User: The target is a nucleotidyl transferase of the AbiEii/AbiGii toxin family from the Microgenomates group, possibly one domain of it: MIVQDQIRQLARKYQTTELNIRREYFQHLFLSYFYQQPQSQSVYFKGGTALKILYHSPRFSEDLDFSATDKDIREIEQAILSTLSEIKREGIEVELSEAKETSGGYLAIVNFGPSGYLVGTQLHISLREGEKRGEVVSVVNDFIPSYSLIQLSRDQLVGEKVKALLTRKKPP

The starting binder is a nanobody: QVQLVESGGGLVQAGGSLRLSCAASGSTSSIKNMGWYRQAPGKQRELVAAIVNDDFLLYADSVKGRFTLSRDNAKNTVYLQMNSLKPEDTAVYYCNVWEDGNYWGQGTQVTVSS

Predicted structure:
């Protein structure tokens, strides 16, 4: 488990807040445990946090975004719950403040961290139609031991970013 | 291989209480993942409360402090004590177990009148 001195060192290294460091630590833990679940095979990591973690975009992002194909949303939710249980066993407080199907997928809001300083992140699962392809990647990072995840294929990830920039006025 | 039987639903006035039970039978080895979901008319099914891996209790924010989940391991039974009920708690409540398979009860109606 990450300790306060490591959090301070990482905050200085990345010129960011301790809050952002704590959030990224949880994001790495979540991804590590989630991709150990059998149900994760058709769930592809994407979005701003994927750009930060996998491609070293300098912008810290608060959400975890995924695309899923032909998957029962209840099984994905259960994999999320099992993931949160593993994180709790590491001694981290975990609260689930929202968990629901949406018209296009699934939303969960998770709060985590030390007592009195819970930090929120949103989990967004998109069940969009069309061909989605995953790529297995190894994540080497400053927060936890290296682990594997499945990202949305690079060409589709880039394509979604370009489409988002062309169709919206809200900056990330 | 797992059968789930819910009971304890009914009609109650706002501010009242109900206790739901969900008994698991069939392949009744130790069940570690059990929970309650609810679905109001015209809405999506949502998680209410769950016990995950025997030791992780989760509550939806809308029910924290009002609902209490408990379990009797000897009976493979999960209870949902619902206090301070509100009309927005009106829904069909479903018991769920997920182990080697994913099993649902038939649901029990809870109706909270104002």
């Amino acid at each position: 488990m990450i300790v306060q001195d490591q959090i301070r060192q990482l905050a200085r290294k990345y010129q960011t807040t301790e809050l952002n460091i704590r959030r990224e630590y949880f994001q790495h833990l979540f991804l590590s445990y989630f991709y150990q679940q059998p149900q994760s095979q058709s769930v592809y990591f994407k979005g701003g946090t994927a750009l930060k973690i996998l491609y070293h975009s300098p912008r810290f992002s608060e959400d975890l975004d995924f695309s899923a194909t032909d998957k029962d949303i209840r099984e994905i939710e259960q994999a999320i719950l099992s993931t949160l249980s593993e994180i709790k066993r590491e001694g981290i407080e975990v609260e689930l403040s929202e968990a629901k199907e949406t018209s296009g997928g699934y939303l969960a809001i998770v709060n985590f961290g030390p007592s009195g300083y819970l930090v929120g992140t949103q989990l967004h699962i998109s069940l969009r139609e069309g061909e989605k392809r995953g790529e297995v990647v190894s994540v080497v990072n400053d927060f936890i031991p290296s682990y594997s995840l499945i990202q949305l294929s690079r060409d589709q990830l880039v394509g979604e970013k370009v489409k988002a920039l062309l169709t919206r006025k809200k900056p990330p | 291989q797992v059968q789930l039987v819910e009971s304890g639903g009914g009609l109650v006035q706002a501010g009242g209480s109900l206790r739901l039970s969900c008994a698991a039978s069939g392949s009744t080895s130790s069940i570690k993942n059990m929970g309650w979901y609810r679905q109001a008319p015209g809405k999506q099914r949502e998680l209410v409360a769950a016990i995950v891996n025997d030791d992780f209790l989760l509550y939806a924010d809308s029910v924290k402090g009002r609902f209490t989940l408990s379990r009797d391991n000897a009976k493979n039974t999960v209870y949902l004590q619902m206090n301070s009920l509100k009309p927005e708690d009106t829904a069909v409540y479903y018991c769920n177990v997920w182990e080697d398979g994913n099993y649902w009860g038939q649901g029990t109606q809870v109706t909270v009148s104002s």

Where does it sit?

Reply: The site covers a target helix running through R74, E77, Q78, L81, S85 and R89, a strand from E95 to E101, and nearby loops. The nanobody meets it with CDR2, CDR3 and framework residues, numbered sequentially here rather than by an antibody scheme. All structures and binding effects described are computed, not measured.

User: In the binder's CDR2, F56 rests against target L84, S85, K88 and V94. What does F56T do?

Reply: Predicted affinity increases, and this variant becomes the parent sequence. T56 stays against target S85 and K88 and hydrogen-bonds to S85, while binder L58 loses contact with target L81. A small hydroxyl-bearing side chain probably suits this partly polar stretch of helix better than a bulky ring.

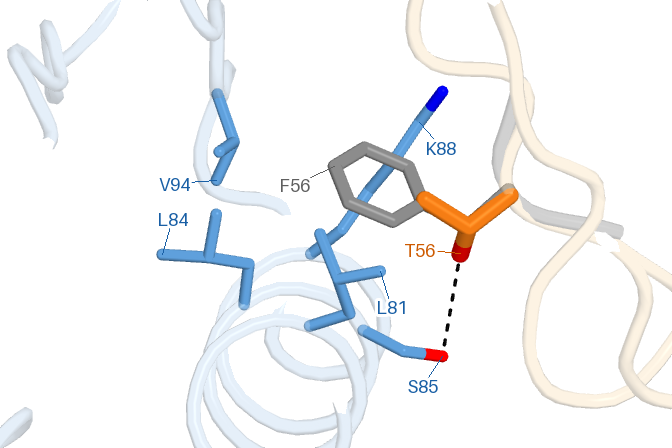
F56T is shown with target L81, L84, S85, K88 and V94, with the old side chain gray, the new one orange and target residues blue. Here and below, any dashes link polar atoms that lie close in one sampled model; the text goes by what most predictions agree on, which may be fewer bonds.

User: Binder D55 forms a salt bridge with target R89. How does D55T fare?

Reply: It underperforms in silico and is dropped. T55 finds no lasting partner, and binder N53 loses its backbone hydrogen bond to R89. Binder L47 gains a backbone bond with target A99, but that apparently cannot make up for the lost charge pair.

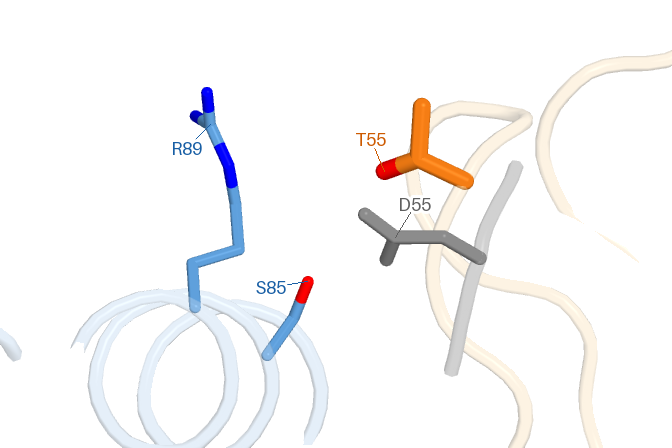
D55T is shown with target S85 and R89.

User: Binder L57 only grazes target K88. What about L57P?

Reply: Predicted binding is weaker, so leucine stays. Proline also just brushes K88, and binder T56 gains a backbone bond to that lysine. However, binder N53 and T56 lose their hydrogen bonds to target S85, and the D55 bridge to target R89 breaks. Proline's constrained backbone likely reshapes CDR2.

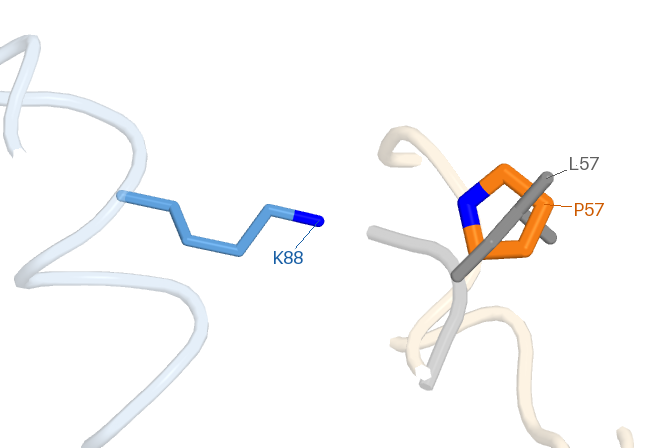
L57P is shown with target K88.

User: In the parent sequence, binder L58 leans on target L96. Does L58I matter?

Reply: Predicted affinity is essentially unchanged, and L58 remains. Isoleucine touches both L81 and L96 of the target, so either aliphatic side chain seems adequate for this hydrophobic patch.

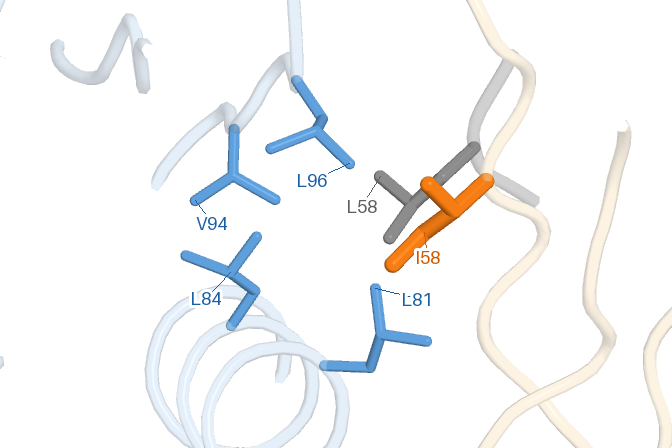
L58I is shown with target L81, L84, V94 and L96.

User: In CDR3, W98 lies against target Q78 and L81. What happens with W98F?

Reply: This variant is expected to be a much stronger binder, and F98 joins T56 in the parent sequence. The new ring contacts target Q39, R74, E75 and Q78. Binder N102 gives up its hydrogen bond to Q78, binder N33 now bonds to and rests against that glutamine, and binder Y37 gains a hydrogen bond to R74. The smaller ring plausibly lets these polar neighbors settle against the helix.

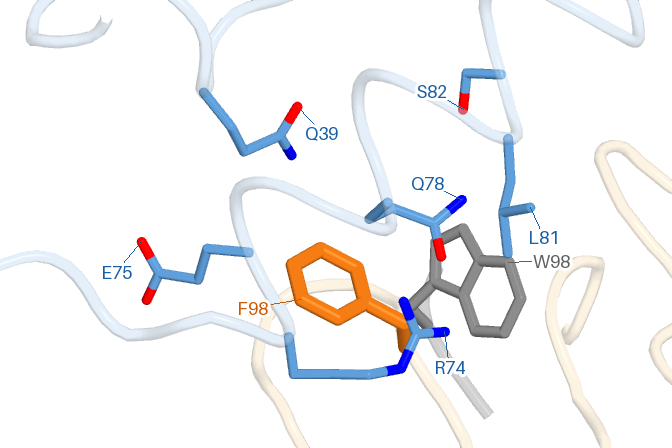
W98F is shown with target Q39, R74, E75, Q78, L81 and S82.

User: Binder N96, also in CDR3, now touches target R74 and hydrogen-bonds to it. What does N96W give?

Reply: Predicted binding is far weaker, and the substitution is discarded. No reliable arrangement of the complex emerges, so new contacts cannot be described. Tryptophan may simply be too large for this polar spot.

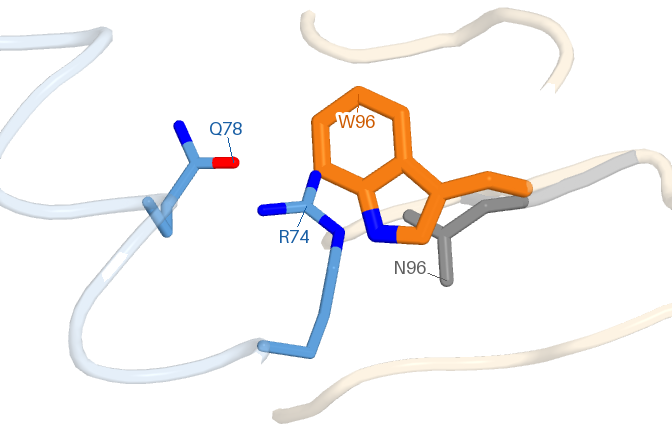
N96W is laid onto the parent sequence's pose, with target R74 and Q78.

User: T56 sits against target S85 and hydrogen-bonds to it. With F98 present, what does the reversion T56F do?

Reply: Predicted affinity decreases sharply, so T56 stays. The ring again covers target L84, S85, K88 and V94, and a few contacts appear elsewhere. Yet position 56 loses its hydrogen bond, binder N33 leaves target Q78, and binder Y37 loses its bond to target R74. Threonine is favored in both backgrounds, and the bulkier residue may shift the whole interface.

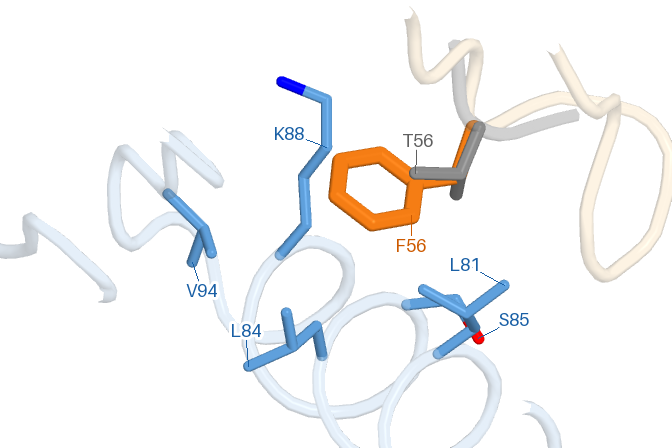
T56F is shown with target L81, L84, S85, K88 and V94.

User: Binder N53 hydrogen-bonds to target S85 and has a backbone bond to R89. How about N53Q?

Reply: It performs about equally in silico and is not adopted. The longer amide hydrogen-bonds to target S82, still touching S85 and keeping the R89 bond, while binder D55 picks up a bond to S85. This looks like an even trade among polar partners.

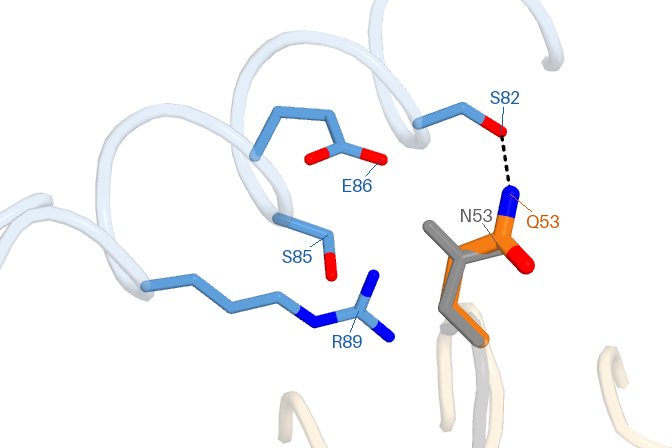
N53Q is shown with target S82, S85, E86 and R89.

User: Binder Y59, in CDR2, makes only glancing contact with target L96. What is the effect of Y59R?

Reply: Predicted binding holds steady, and Y59 is retained. Arginine is just as marginal against L96, though binder L58 regains target L81. The added charge appears to have no partner.

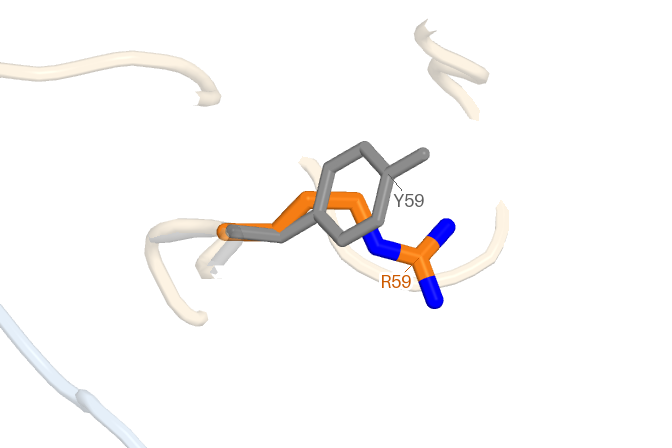
Y59R is shown, with no target residue close enough to draw.

User: In CDR1, N33 rests on target Q78 and hydrogen-bonds to it. What follows from N33E?

Reply: The variant is expected to be a much weaker binder and is set aside. Glutamate keeps a hydrogen bond to Q78 but loses the close fit. Binder F98 comes away from target R74, and binder L58 trades target L96 for L81. Extra length, or negative charge facing a helix that carries E75 and E77, could be responsible.

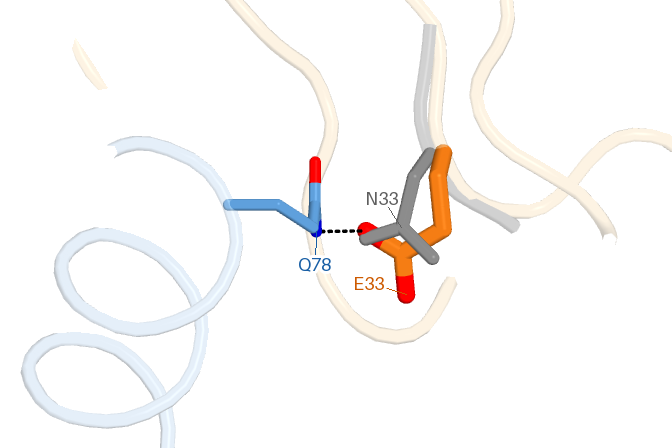
N33E is shown with target Q78.

User: Back at Y59, which skims target L96, what does Y59I do?

Reply: Predicted affinity hardly moves, leaving the parent sequence as it is. Isoleucine also just skims L96, and binder L58 again reaches target L81. With aromatic, charged and aliphatic residues performing alike, position 59 seems peripheral.

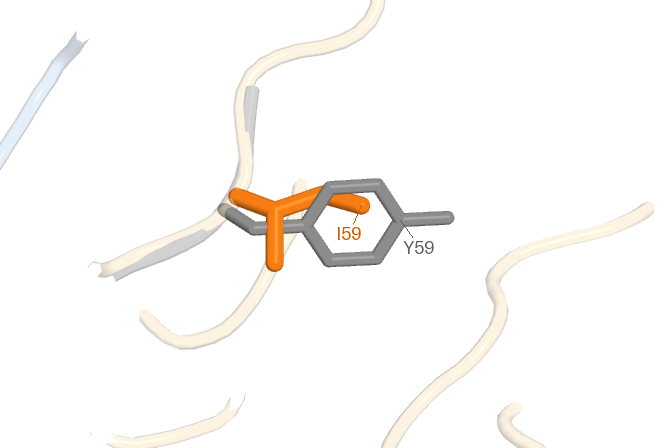
Y59I is shown, with no target residue near enough to draw.

User: V52, in CDR2, sits against target L81. What about V52G?

Reply: It underperforms badly in silico, so valine is kept. The prediction settles on no dependable binding geometry. Glycine presumably removes hydrophobic cover from L81 and may loosen CDR2 as well.

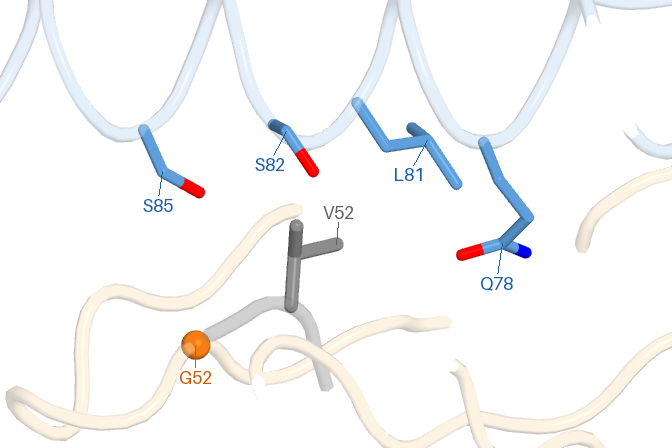
V52G is shown with target Q78, L81, S82 and S85.

User: Binder N96 has its hydrogen bond to target R74. How does N96D compare?

Reply: Predicted affinity decreases steeply, and N96 stays. Aspartate does form a salt bridge with R74, while binder F98 gains target L81 and binder N102 bonds to target Q78. But binder N33 loses Q78 and binder Y37 loses its R74 bond. The charge pair seems to come at the expense of the surrounding network.

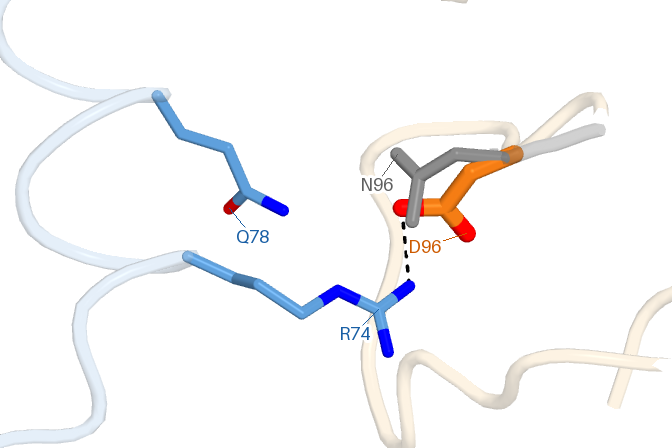
N96D is shown with target R74 and Q78.

User: T28, in CDR1, has no persistent contact with the target. What does T28S change?

Reply: Predicted binding is about the same, and T28 remains. Serine makes no regular contact either, as fits a position outside the interface.

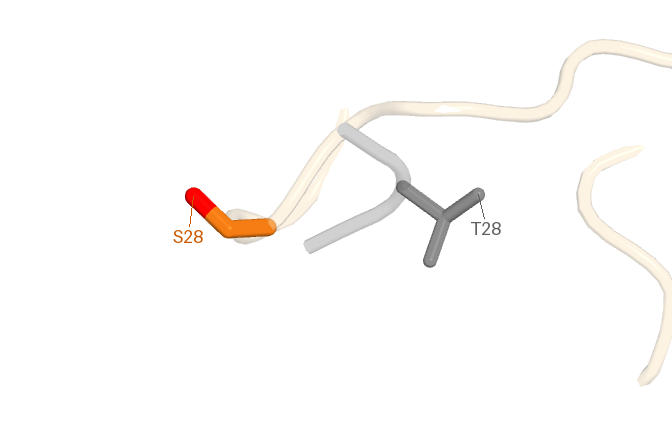
T28S is shown with the old binder laid onto the new pose and no target residue close enough to draw.

User: Binder F98 touches target Q39, R74, E75 and Q78. How does F98H do?

Reply: It is expected to be a comparable binder and is not carried forward. Histidine lies against E75 and Q78 and hydrogen-bonds to E75, while binder N102 loses a bond to target D72. The new polar interaction may roughly offset the contacts given up.

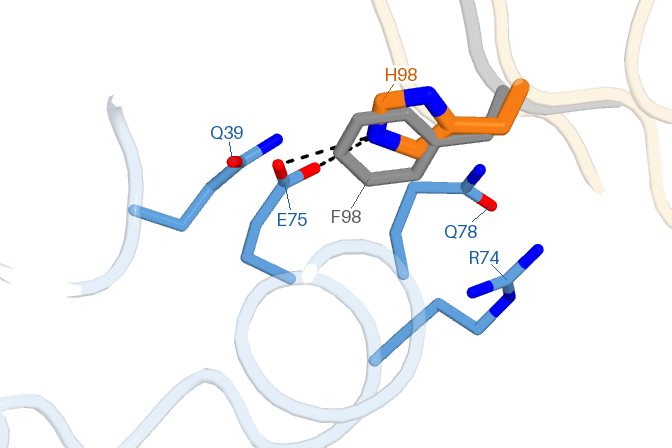
F98H is shown with target Q39, R74, E75 and Q78.

User: What if binder N96, bonded to target R74, takes a positive charge with N96R?

Reply: Predicted binding is weaker, though the drop is smaller than with aspartate or tryptophan, and asparagine is retained. Arginine forms a salt bridge with target E77 and hydrogen-bonds to the R74 backbone, and binder F98 gains target L81. As with N96D, binder N33 loses target Q78 and binder Y37 loses its R74 bond, suggesting that either charge disturbs the same network.

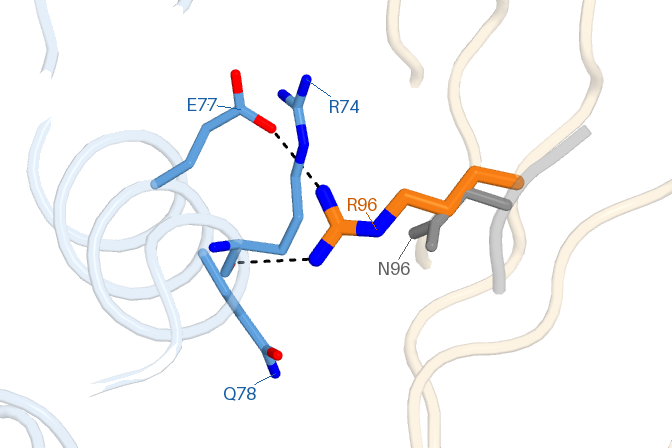
N96R is shown with target R74, E77 and Q78.

User: And F98Y, at the binder ring that meets target Q39, R74, E75 and Q78?

Reply: It matches the parent sequence in silico, so F98 stays. Tyrosine rests against E75 and Q78 and hydrogen-bonds to Q39 and E75. Since phenylalanine, histidine and tyrosine all perform similarly, ring size probably matters more than added hydrogen bonds.

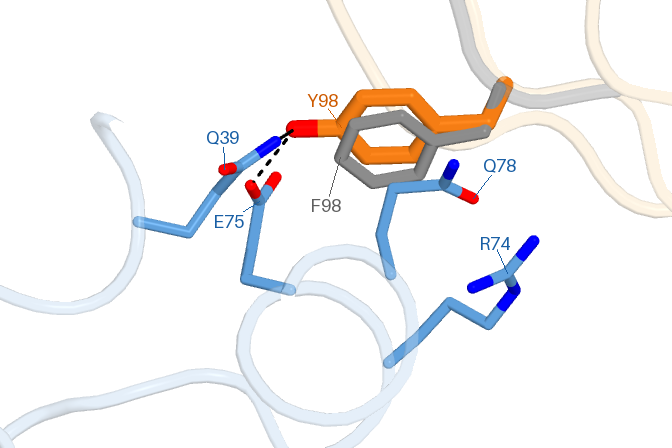
F98Y is shown with target Q39, R74, E75 and Q78.

User: Binder N53 bonds to target S85 and, through a backbone interaction, to R89. What does N53S do?

Reply: There is no appreciable change in predicted affinity, and N53 is kept. Serine loses the S85 contact but preserves the backbone bond to R89, as glutamine does. The side chain's own hydrogen bond therefore seems dispensable.

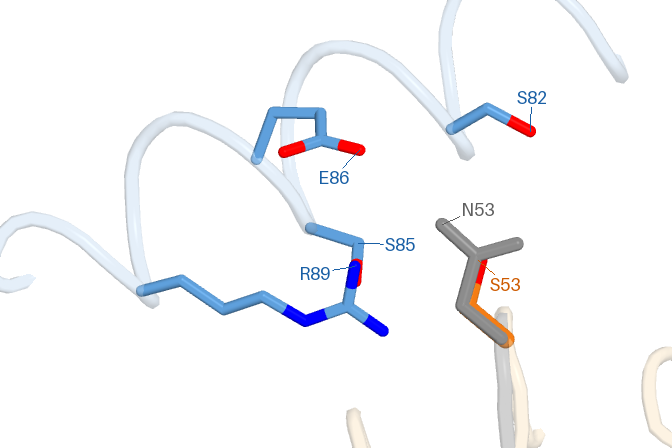
N53S is shown with target S82, S85, E86 and R89.

User: Which design comes out best overall?

Reply: The F56T/W98F variant has a confidently modelled interface and is expected to be a much stronger binder than the starting nanobody. Its sequence is: QVQLVESGGGLVQAGGSLRLSCAASGSTSSIKNMGWYRQAPGKQRELVAAIVNDDTLLYADSVKGRFTLSRDNAKNTVYLQMNSLKPEDTAVYYCNVFEDGNYWGQGTQVTVSS

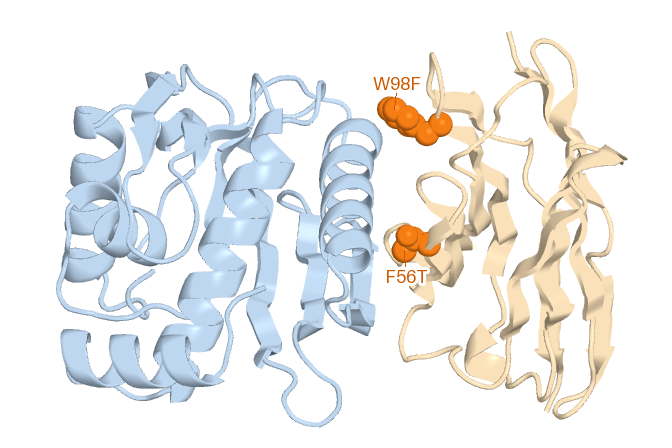
The whole final complex shows the target in pale blue and the binder in pale orange, with side chains that differ from the start as orange spheres.

User: What does this target want from a binder?

Reply: Around target R74, E75 and Q78, the predictions favor a single aromatic ring at binder position 98 and small neutral amides at 33 and 96, alongside the hydrogen bonds of Y37. Further along the helix, they favor hydrophobic V52 against target L81, a small hydroxyl at 56 for target S85, and acidic D55 for target R89. Leucine or isoleucine at 58 suits target L96.

Binder R45, L47 and D61 make backbone bonds with the target's strand in the final model, though no substitution tests them. Binder positions 28, 53 and 59 tolerate the changes tried.

The predictions disfavor tryptophan at 96 or 98, phenylalanine at 56, glycine at 52, proline at 57, and removing the charge at 55. They also disfavor glutamate at 33 and either charge at 96, where even a new salt bridge comes with the loss of neighboring hydrogen bonds.